User: How does a nanobody hold a site that offers exposed backbone along a strand and loops, small hydrophobic side chains and scattered acidic groups? The target is an Smr domain-containing protein from Shewanella.

Target sequence: MSEDDSALFLASMQGVKPLKANNAVAPSQGGTSPEGQRRHQEALRRLALEKLSLELDDITPLAPQAVVSVKSQGVQGQVFKLFRQGKYEIQADLDLTGLSLARARELLYDFVTNSQSSGLRNLIVIHGTGVNSQPIPAKLKSYVSAWLAEIEGVQAFHSAPPAWGGAGAMMVMLAKSAQDKLDTAEQHHKGTHRWA

Starting nanobody: QVQLQESGGGLVQPGGSLRLSCSASGSLSSFRVVGWYRQALGKQRELVANISRRGLTAYIDSVKGRFTISRDNAKNMVYLQMNSLKPEDTAVYFCNAANWGLFAPPRSDDYWGQGTQVTVSS

The predicted pose of the binder on its target:
Amino acid sequence: MSEDDSALFLASMQGVKPLKANNAVAPSQGGTSPEGQRRHQEALRRLALEKLSLELDDITPLAPQAVVSVKSQGVQGQVFKLFRQGKYEIQADLDLTGLSLARARELLYDFVTNSQSSGLRNLIVIHGTGVNSQPIPAKLKSYVSAWLAEIEGVQAFHSAPPAWGGAGAMMVMLAKSAQDKLDTAEQHHKGTHRWA
Amino acid sequence: QVQLQESGGGLVQPGGSLRLSCSASGSLSSFRVVGWYRQALGKQRELVANISRRGLTAYIDSVKGRFTISRDNAKNMVYLQMNSLKPEDTAVYFCNAANWGLFAPPRSDDYWGQGTQVTVSS
Repeated sequence: MSEDDSALFLASMQGVKPLKANNAVAPSQGGTSPEGQRRHQEALRRLALEKLSLELDDITPLAPQAVVSVKSQGVQGQVFKLFRQGKYEIQADLDLTGLSLARARELLYDFVTNSQSSGLRNLIVIHGTGVNSQPIPAKLKSYVSAWLAEIEGVQAFHSAPPAWGGAGAMMVMLAKSAQDKLDTAEQHHKGTHRWA
Repeated sequence: QVQLQESGGGLVQPGGSLRLSCSASGSLSSFRVVGWYRQALGKQRELVANISRRGLTAYIDSVKGRFTISRDNAKNMVYLQMNSLKPEDTAVYFCNAANWGLFAPPRSDDYWGQGTQVTVSS
């Protein structure tokens, strides 16, 4: 049982509560209130961001020119080969250079999760090589690499080929979202009152 | 307390293959990362390959294309398939299990196996 499940349970509802002045609430059989859903989604986001460390001791420093190459074991070798060669269309990009680590972390997480929800599969993240960054060279590159490994939905990432920014940029491959799977399966009539 | 057990080491000719296995007394999926390190005689222990709970894999440059790390959660096993072996791959190989990220350095509270010898000689 993960801590995410515990936080989800705790955040899901004060909703079984008498109403208004007490805790008895008859929830609709289809879901939670709009405010409750927004609060729940923000709680999930905050938990996910906590997995993306800002601590230097949690990060293995990379060289500025290092080629980062990561894939899920479920990604076929031929698919990864095409991916690392830049053969797939890049559908969106994000430039993190010049940002604080805390701001970059938030933007990266939101960029990846929003892109996946929009059905995008192939992204570019620009982080620079950081040859002069402090306290370590390649600081943002090192953190972006560690963060991408912890964000749900990331299936692969690889330093870009020169045409897309080389060692200062990262290509990212995303898994299909749950909504994409539903759309592809020709959504049958189904009262989905909760989402994962 | 989790105990790790490696198997599959041995003597092999250059160009040969070996498959290392790592099993645990507890569930390997409870760890964020499981990986293989190696230590050659007179050298420091170095990372070879990692695999995260989500199945993301990373390798050092000298083994890319030759080694493949994988996990089988149903069998509670992590494997290192080593192909095209070279004399420089000779080392004791250790399984490591950690609750840190894929790109985190090893820590004193990681779990380690006892190691298995891999020798590549003509």

Reply: It has to replace the water around those polar groups with well-placed partners while covering the nonpolar surface. All structures and outcomes here come from computation, not from experiment. Numbering runs sequentially along each chain, without an antibody numbering scheme.

User: In the binder's CDR3, Phe103 lies against the target's Val70, Ser145, Ala146, Ala149 and Phe157, and its backbone hydrogen-bonds to Thr60. Does predicted binding rise after F103W?

Reply: No, it falls sharply, and the model cannot place the binder reliably. The larger indole may not fit the space that a phenyl ring occupies between helix and strands.

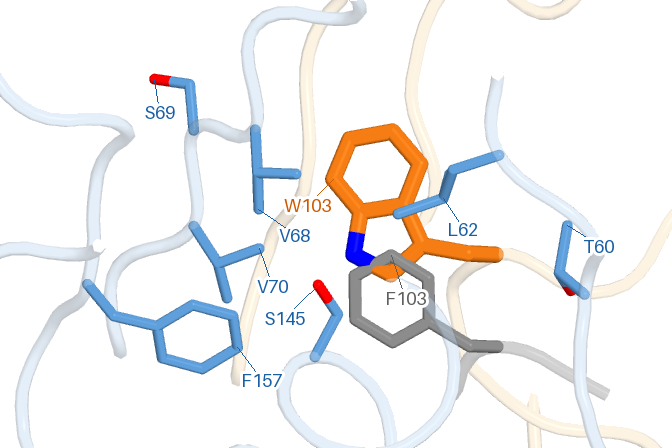
F103W near target Thr60, Val70 and Phe157, with the old side chain gray, the new one orange and target residues blue. Here and below, any dashes link polar atoms that lie close in one sampled model; the text goes by what most predictions agree on, which may be fewer bonds.

User: The next binder residue, Ala104, only grazes target Asp58 and Thr60. How would you characterise the modelled outcome of F103G/A104P?

Reply: Binding is predicted to be badly impaired, with no dependable pose. Glycine gives up the ring's hydrophobic contacts and proline restricts the loop, so either could be responsible.

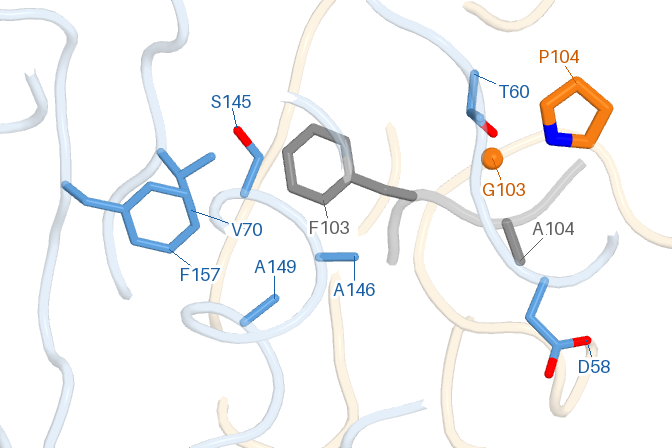
F103G/A104P overlaid on the earlier pose, near target Asp58, Thr60 and Phe157.

User: The binder's Leu56, in CDR2, touches target Val70, Ser72, Ala149 and Gln155. Does L56F disrupt the association?

Reply: Yes, the predicted disruption is severe, and the complex becomes uncertain. Phenylalanine keeps the hydrophobic character, so its size and flat shape are the likelier problem.

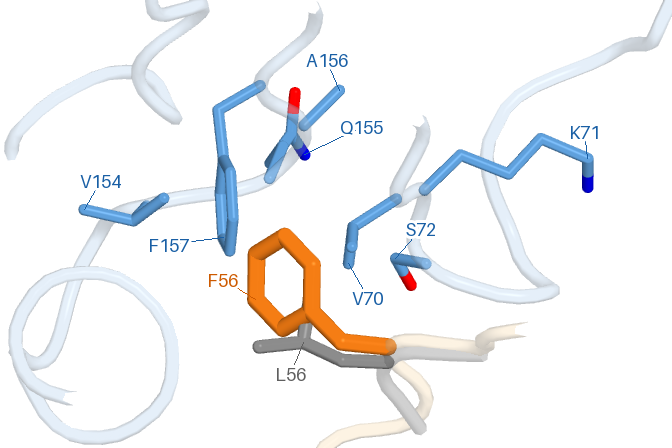
L56F overlaid on the earlier pose, near target Val70, Ser72 and Gln155.

User: Suppose I51R were introduced into CDR2, where the binder's Ile51 rests against target Gln73. What would happen to binding?

Reply: It is expected to weaken greatly, and no trustworthy arrangement emerges. That small contact hardly explains this. Position 51 usually faces partly into a nanobody's own core, where a charge could unsettle CDR2.

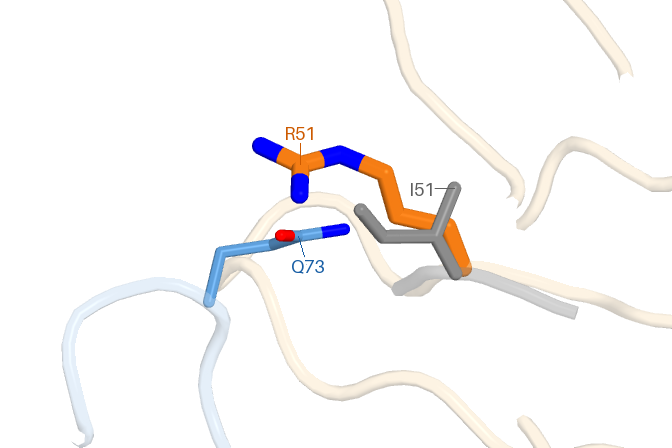
I51R beside target Gln73.

User: F103W/A104R replaces both the binder's ring by target Phe157 and its alanine near Asp58 and Thr60. Would this variant lose its grip?

Reply: Yes, its predicted grip loosens drastically, leaving the pose in doubt. Tryptophan fares this poorly alone, so all we learn about arginine is that it brings no rescue.

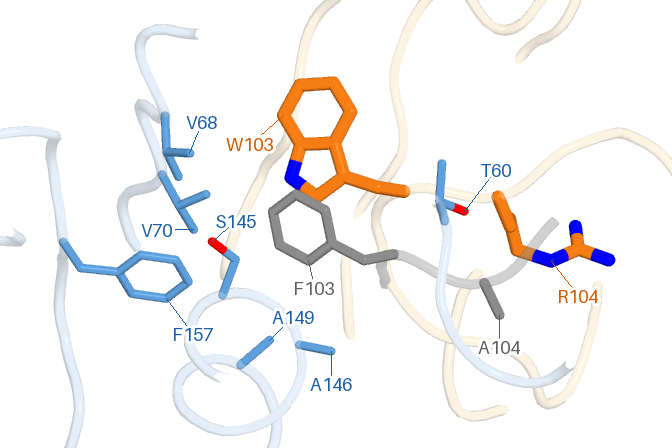
F103W/A104R overlaid on the earlier pose, near target Thr60, Val70 and Phe157.

User: Back at the binder's Leu56, between target Val70 and Ala149, does computed binding rise after L56H?

Reply: No, it drops steeply, without a settled binding mode. Both polar and nonpolar rings fare poorly here, suggesting that the spot suits a branched aliphatic side chain.

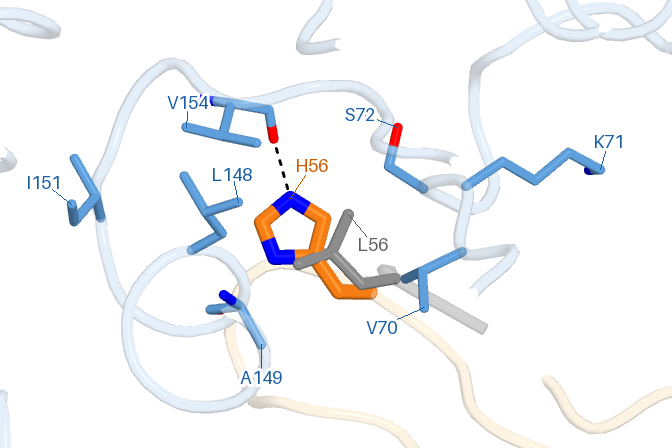
L56H near target Val70, Ser72 and Ala149.

User: The binder's Gly55, in CDR2, makes a backbone-to-backbone hydrogen bond with target Gln73. What is the binding outcome of G55T?

Reply: Predicted binding improves, making this the best design so far. Thr55 keeps that bond, adds hydrogen bonds to target Ser72 and the Gln73 backbone, and nestles against Gln73. A short hydroxyl-bearing side chain seems well matched to this polar turn.

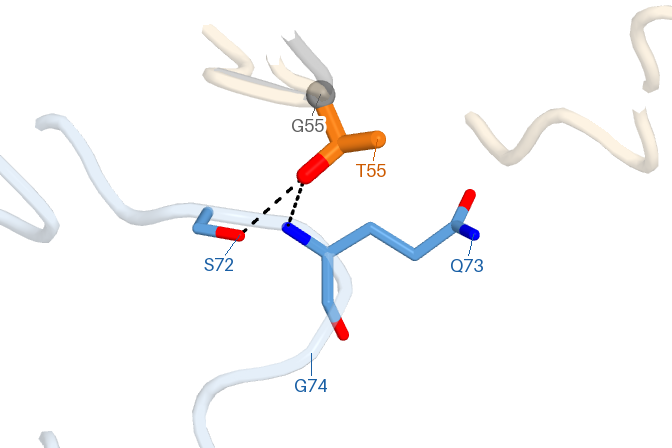
G55T beside target Ser72, Gln73 and Gly74.

User: With Thr55 carried forward, consider the binder's Arg54. It hydrogen-bonds to the backbone of target Ala149, Ile151 and Val154 and touches Glu152. Does R54I disrupt association?

Reply: Yes, heavily in the prediction, which yields no credible complex. Arginine probably caps the carbonyls exposed where the target's helix ends, and isoleucine has no side-chain donors to offer them.

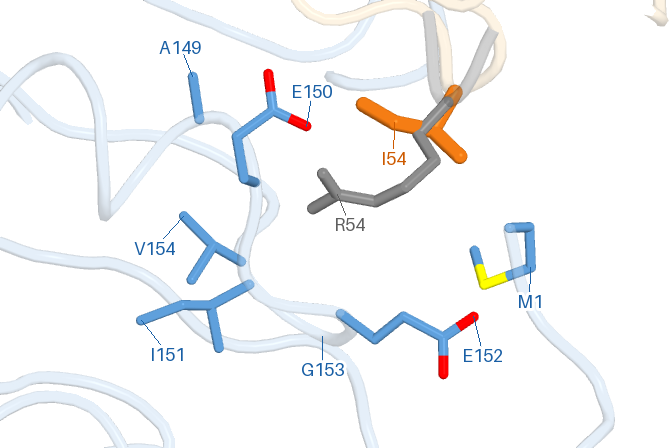
R54I overlaid on the earlier pose, near target Ala149, Ile151, Glu152 and Val154.

User: Suppose L56F/A104S were introduced, changing the binder's leucine on target Val70 and its alanine near Asp58. What would happen?

Reply: Binding would probably be much weaker than in the best design so far, and the placement is unreliable. L56F alone is similarly damaging, so serine's effect cannot be read here.

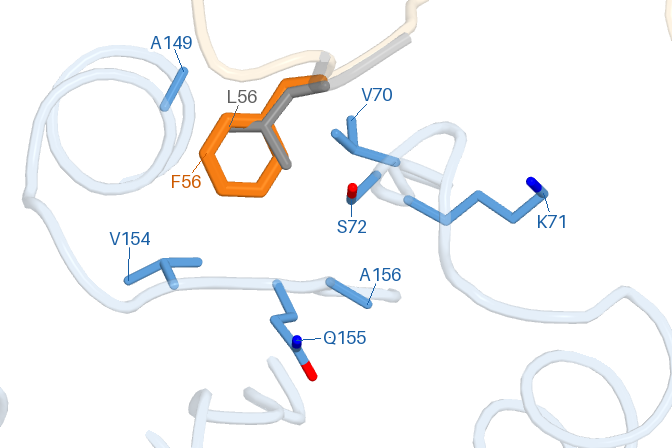
L56F from this pair, overlaid on the earlier pose, near target Val70, Ser72 and Ala149.

User: T55K/A104H swaps the binder's threonine bonded to target Ser72 and Gln73, plus the alanine skimming Asp58 and Thr60. Would it lose grip?

Reply: Yes, the modelled grip is far looser, with no convincing pose. Lysine may be too long to reproduce threonine's close hydrogen bonds, though histidine could also be at fault.

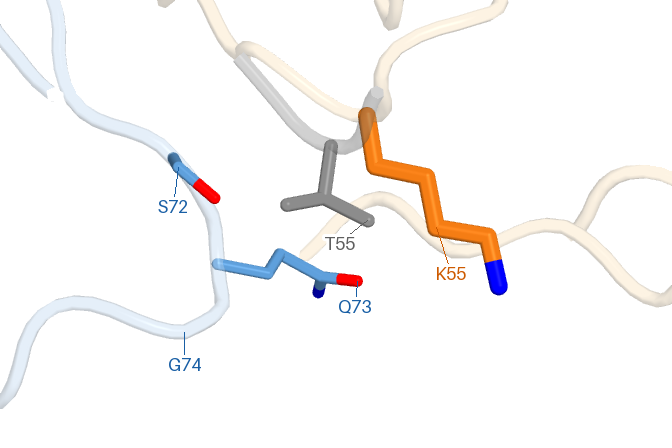
T55K from this pair, beside target Ser72, Gln73 and Gly74.

User: The binder's Ile51 contacts target Gln73, and its Pro105, in CDR3, leans on Asp58. Does predicted binding rise after I51L/P105T?

Reply: No, it falls a long way, and the binder's position is unresolved. Losing proline may relax CDR3, or leucine may shift CDR2, but the pair doesn't separate these possibilities.

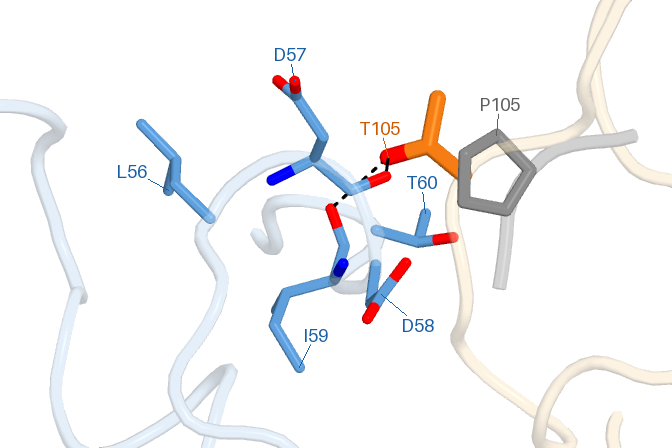
P105T from this pair, near target Asp57, Asp58, Ile59 and Thr60.

User: The binder's Thr57, in CDR2, hydrogen-bonds to the backbone of target Lys71, and its Arg107, in CDR3, forms a salt bridge with Asp58. How would you characterise T57S/R107K?

Reply: Modelled binding is improved, and both mutations join Thr55 in the best design so far. Ser57 and Lys107 keep those interactions. Binder Leu56 gains contact with target Lys71, while Ile51 leaves Gln73 and Thr55 loses its bond to Ser72. CDR2 may settle differently along the strand, but this design alone credits neither mutation.

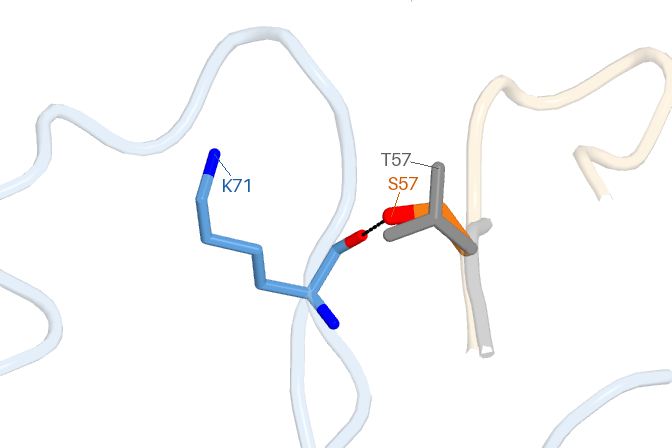
T57S from this pair, beside target Lys71.

User: In CDR1, the binder's Arg32 forms a salt bridge with target Glu150, while its Thr55 still bonds to Gln73. Does R32H/T55L disrupt association?

Reply: Yes, predicted association suffers greatly. His32 touches and hydrogen-bonds to Glu150, but the salt bridge is gone. Leu55 keeps the backbone pairing and contact with Gln73 but loses the side-chain hydrogen bond. New contacts from binder Phe103 to target Leu62 and from Pro105 to Asp58 apparently cannot offset these polar losses.

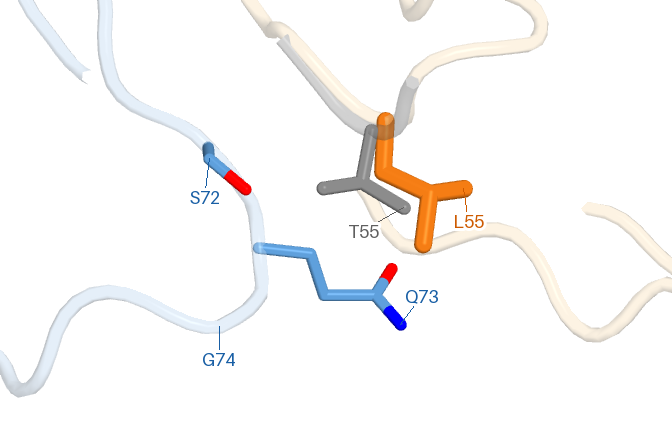
T55L from this pair, beside target Ser72, Gln73 and Gly74.

User: Suppose R32K/A104S were introduced, at the binder's arginine paired with target Glu150 and the alanine brushing Asp58 and Thr60. What would happen?

Reply: Binding would likely improve, and this becomes the best design so far. Lys32 preserves the salt bridge, while Ser104 hydrogen-bonds to the Asp58 backbone and, through its own backbone, to Thr60. Those bonds plausibly secure CDR3, although lysine may contribute too.

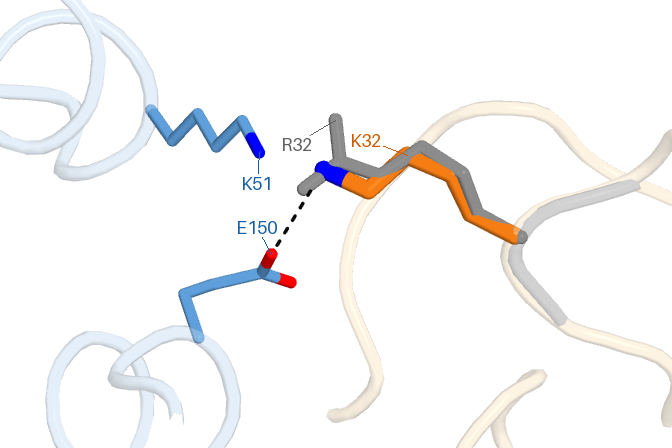
R32K from this pair, near target Lys51 and Glu150.

User: S57T restores the binder's threonine where Ser57 bonds to the backbone of target Lys71. Would that variant lose grip?

Reply: Yes, its predicted grip loosens, so serine stays. Thr57 makes the same bonds, and binder Thr55 even regains its bond to target Ser72. The contacts don't explain the decline, though the extra methyl may hinder a close fit.

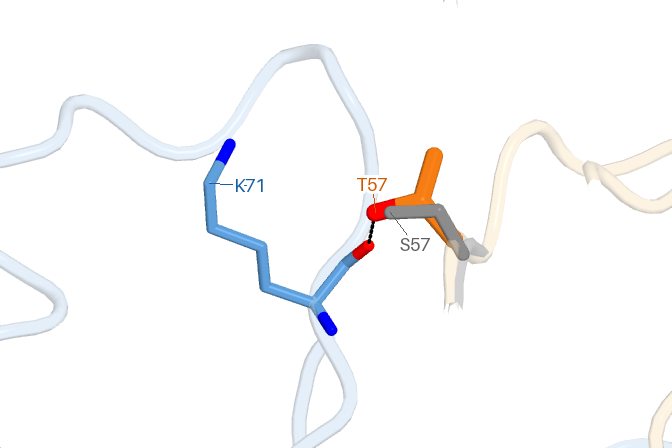
S57T beside target Lys71.

User: Which design is best overall, and what does this target want from a binder?

Reply: The best carries R32K/G55T/T57S/A104S/R107K. It has a confidently modelled interface and is predicted to bind far better than the starting nanobody.

Final sequence: QVQLQESGGGLVQPGGSLRLSCSASGSLSSFKVVGWYRQALGKQRELVANISRRTLSAYIDSVKGRFTISRDNAKNMVYLQMNSLKPEDTAVYFCNAANWGLFSPPKSDDYWGQGTQVTVSS

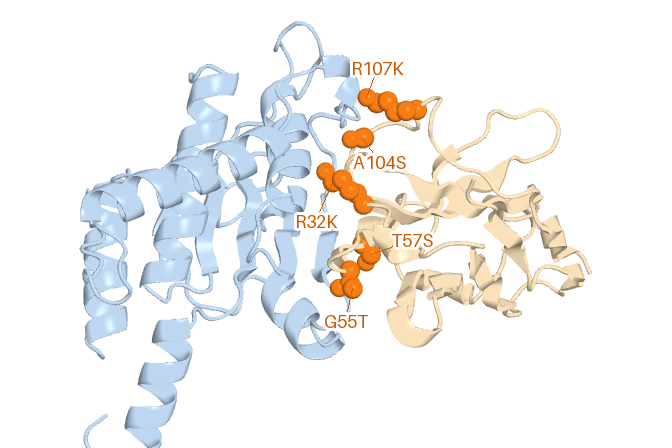
The final complex, with the target pale blue, the binder pale orange and side chains that differ from the start as orange spheres.

The predictions favor a closely fitted hydrophobic centre, with binder Phe103 and Leu56 both meeting target Val70 and Ala149. Around it, they favor donors for the target's backbone: Arg54 at the helix end, and small hydroxyl-bearing residues, namely Thr55 at Gln73, Ser57 at Lys71 and probably Ser104 at Asp58. Positive charges at binder positions 32 and 107 pair with target Glu150 and Asp58, and lysine serves at both.

They disfavor tryptophan at binder position 103, rings at 56, isoleucine at 54 and arginine at 51. Removing the ring at 103, the charge at 32, the hydroxyl at 55 or the proline at 105 also looks risky, though each change appears only alongside another mutation.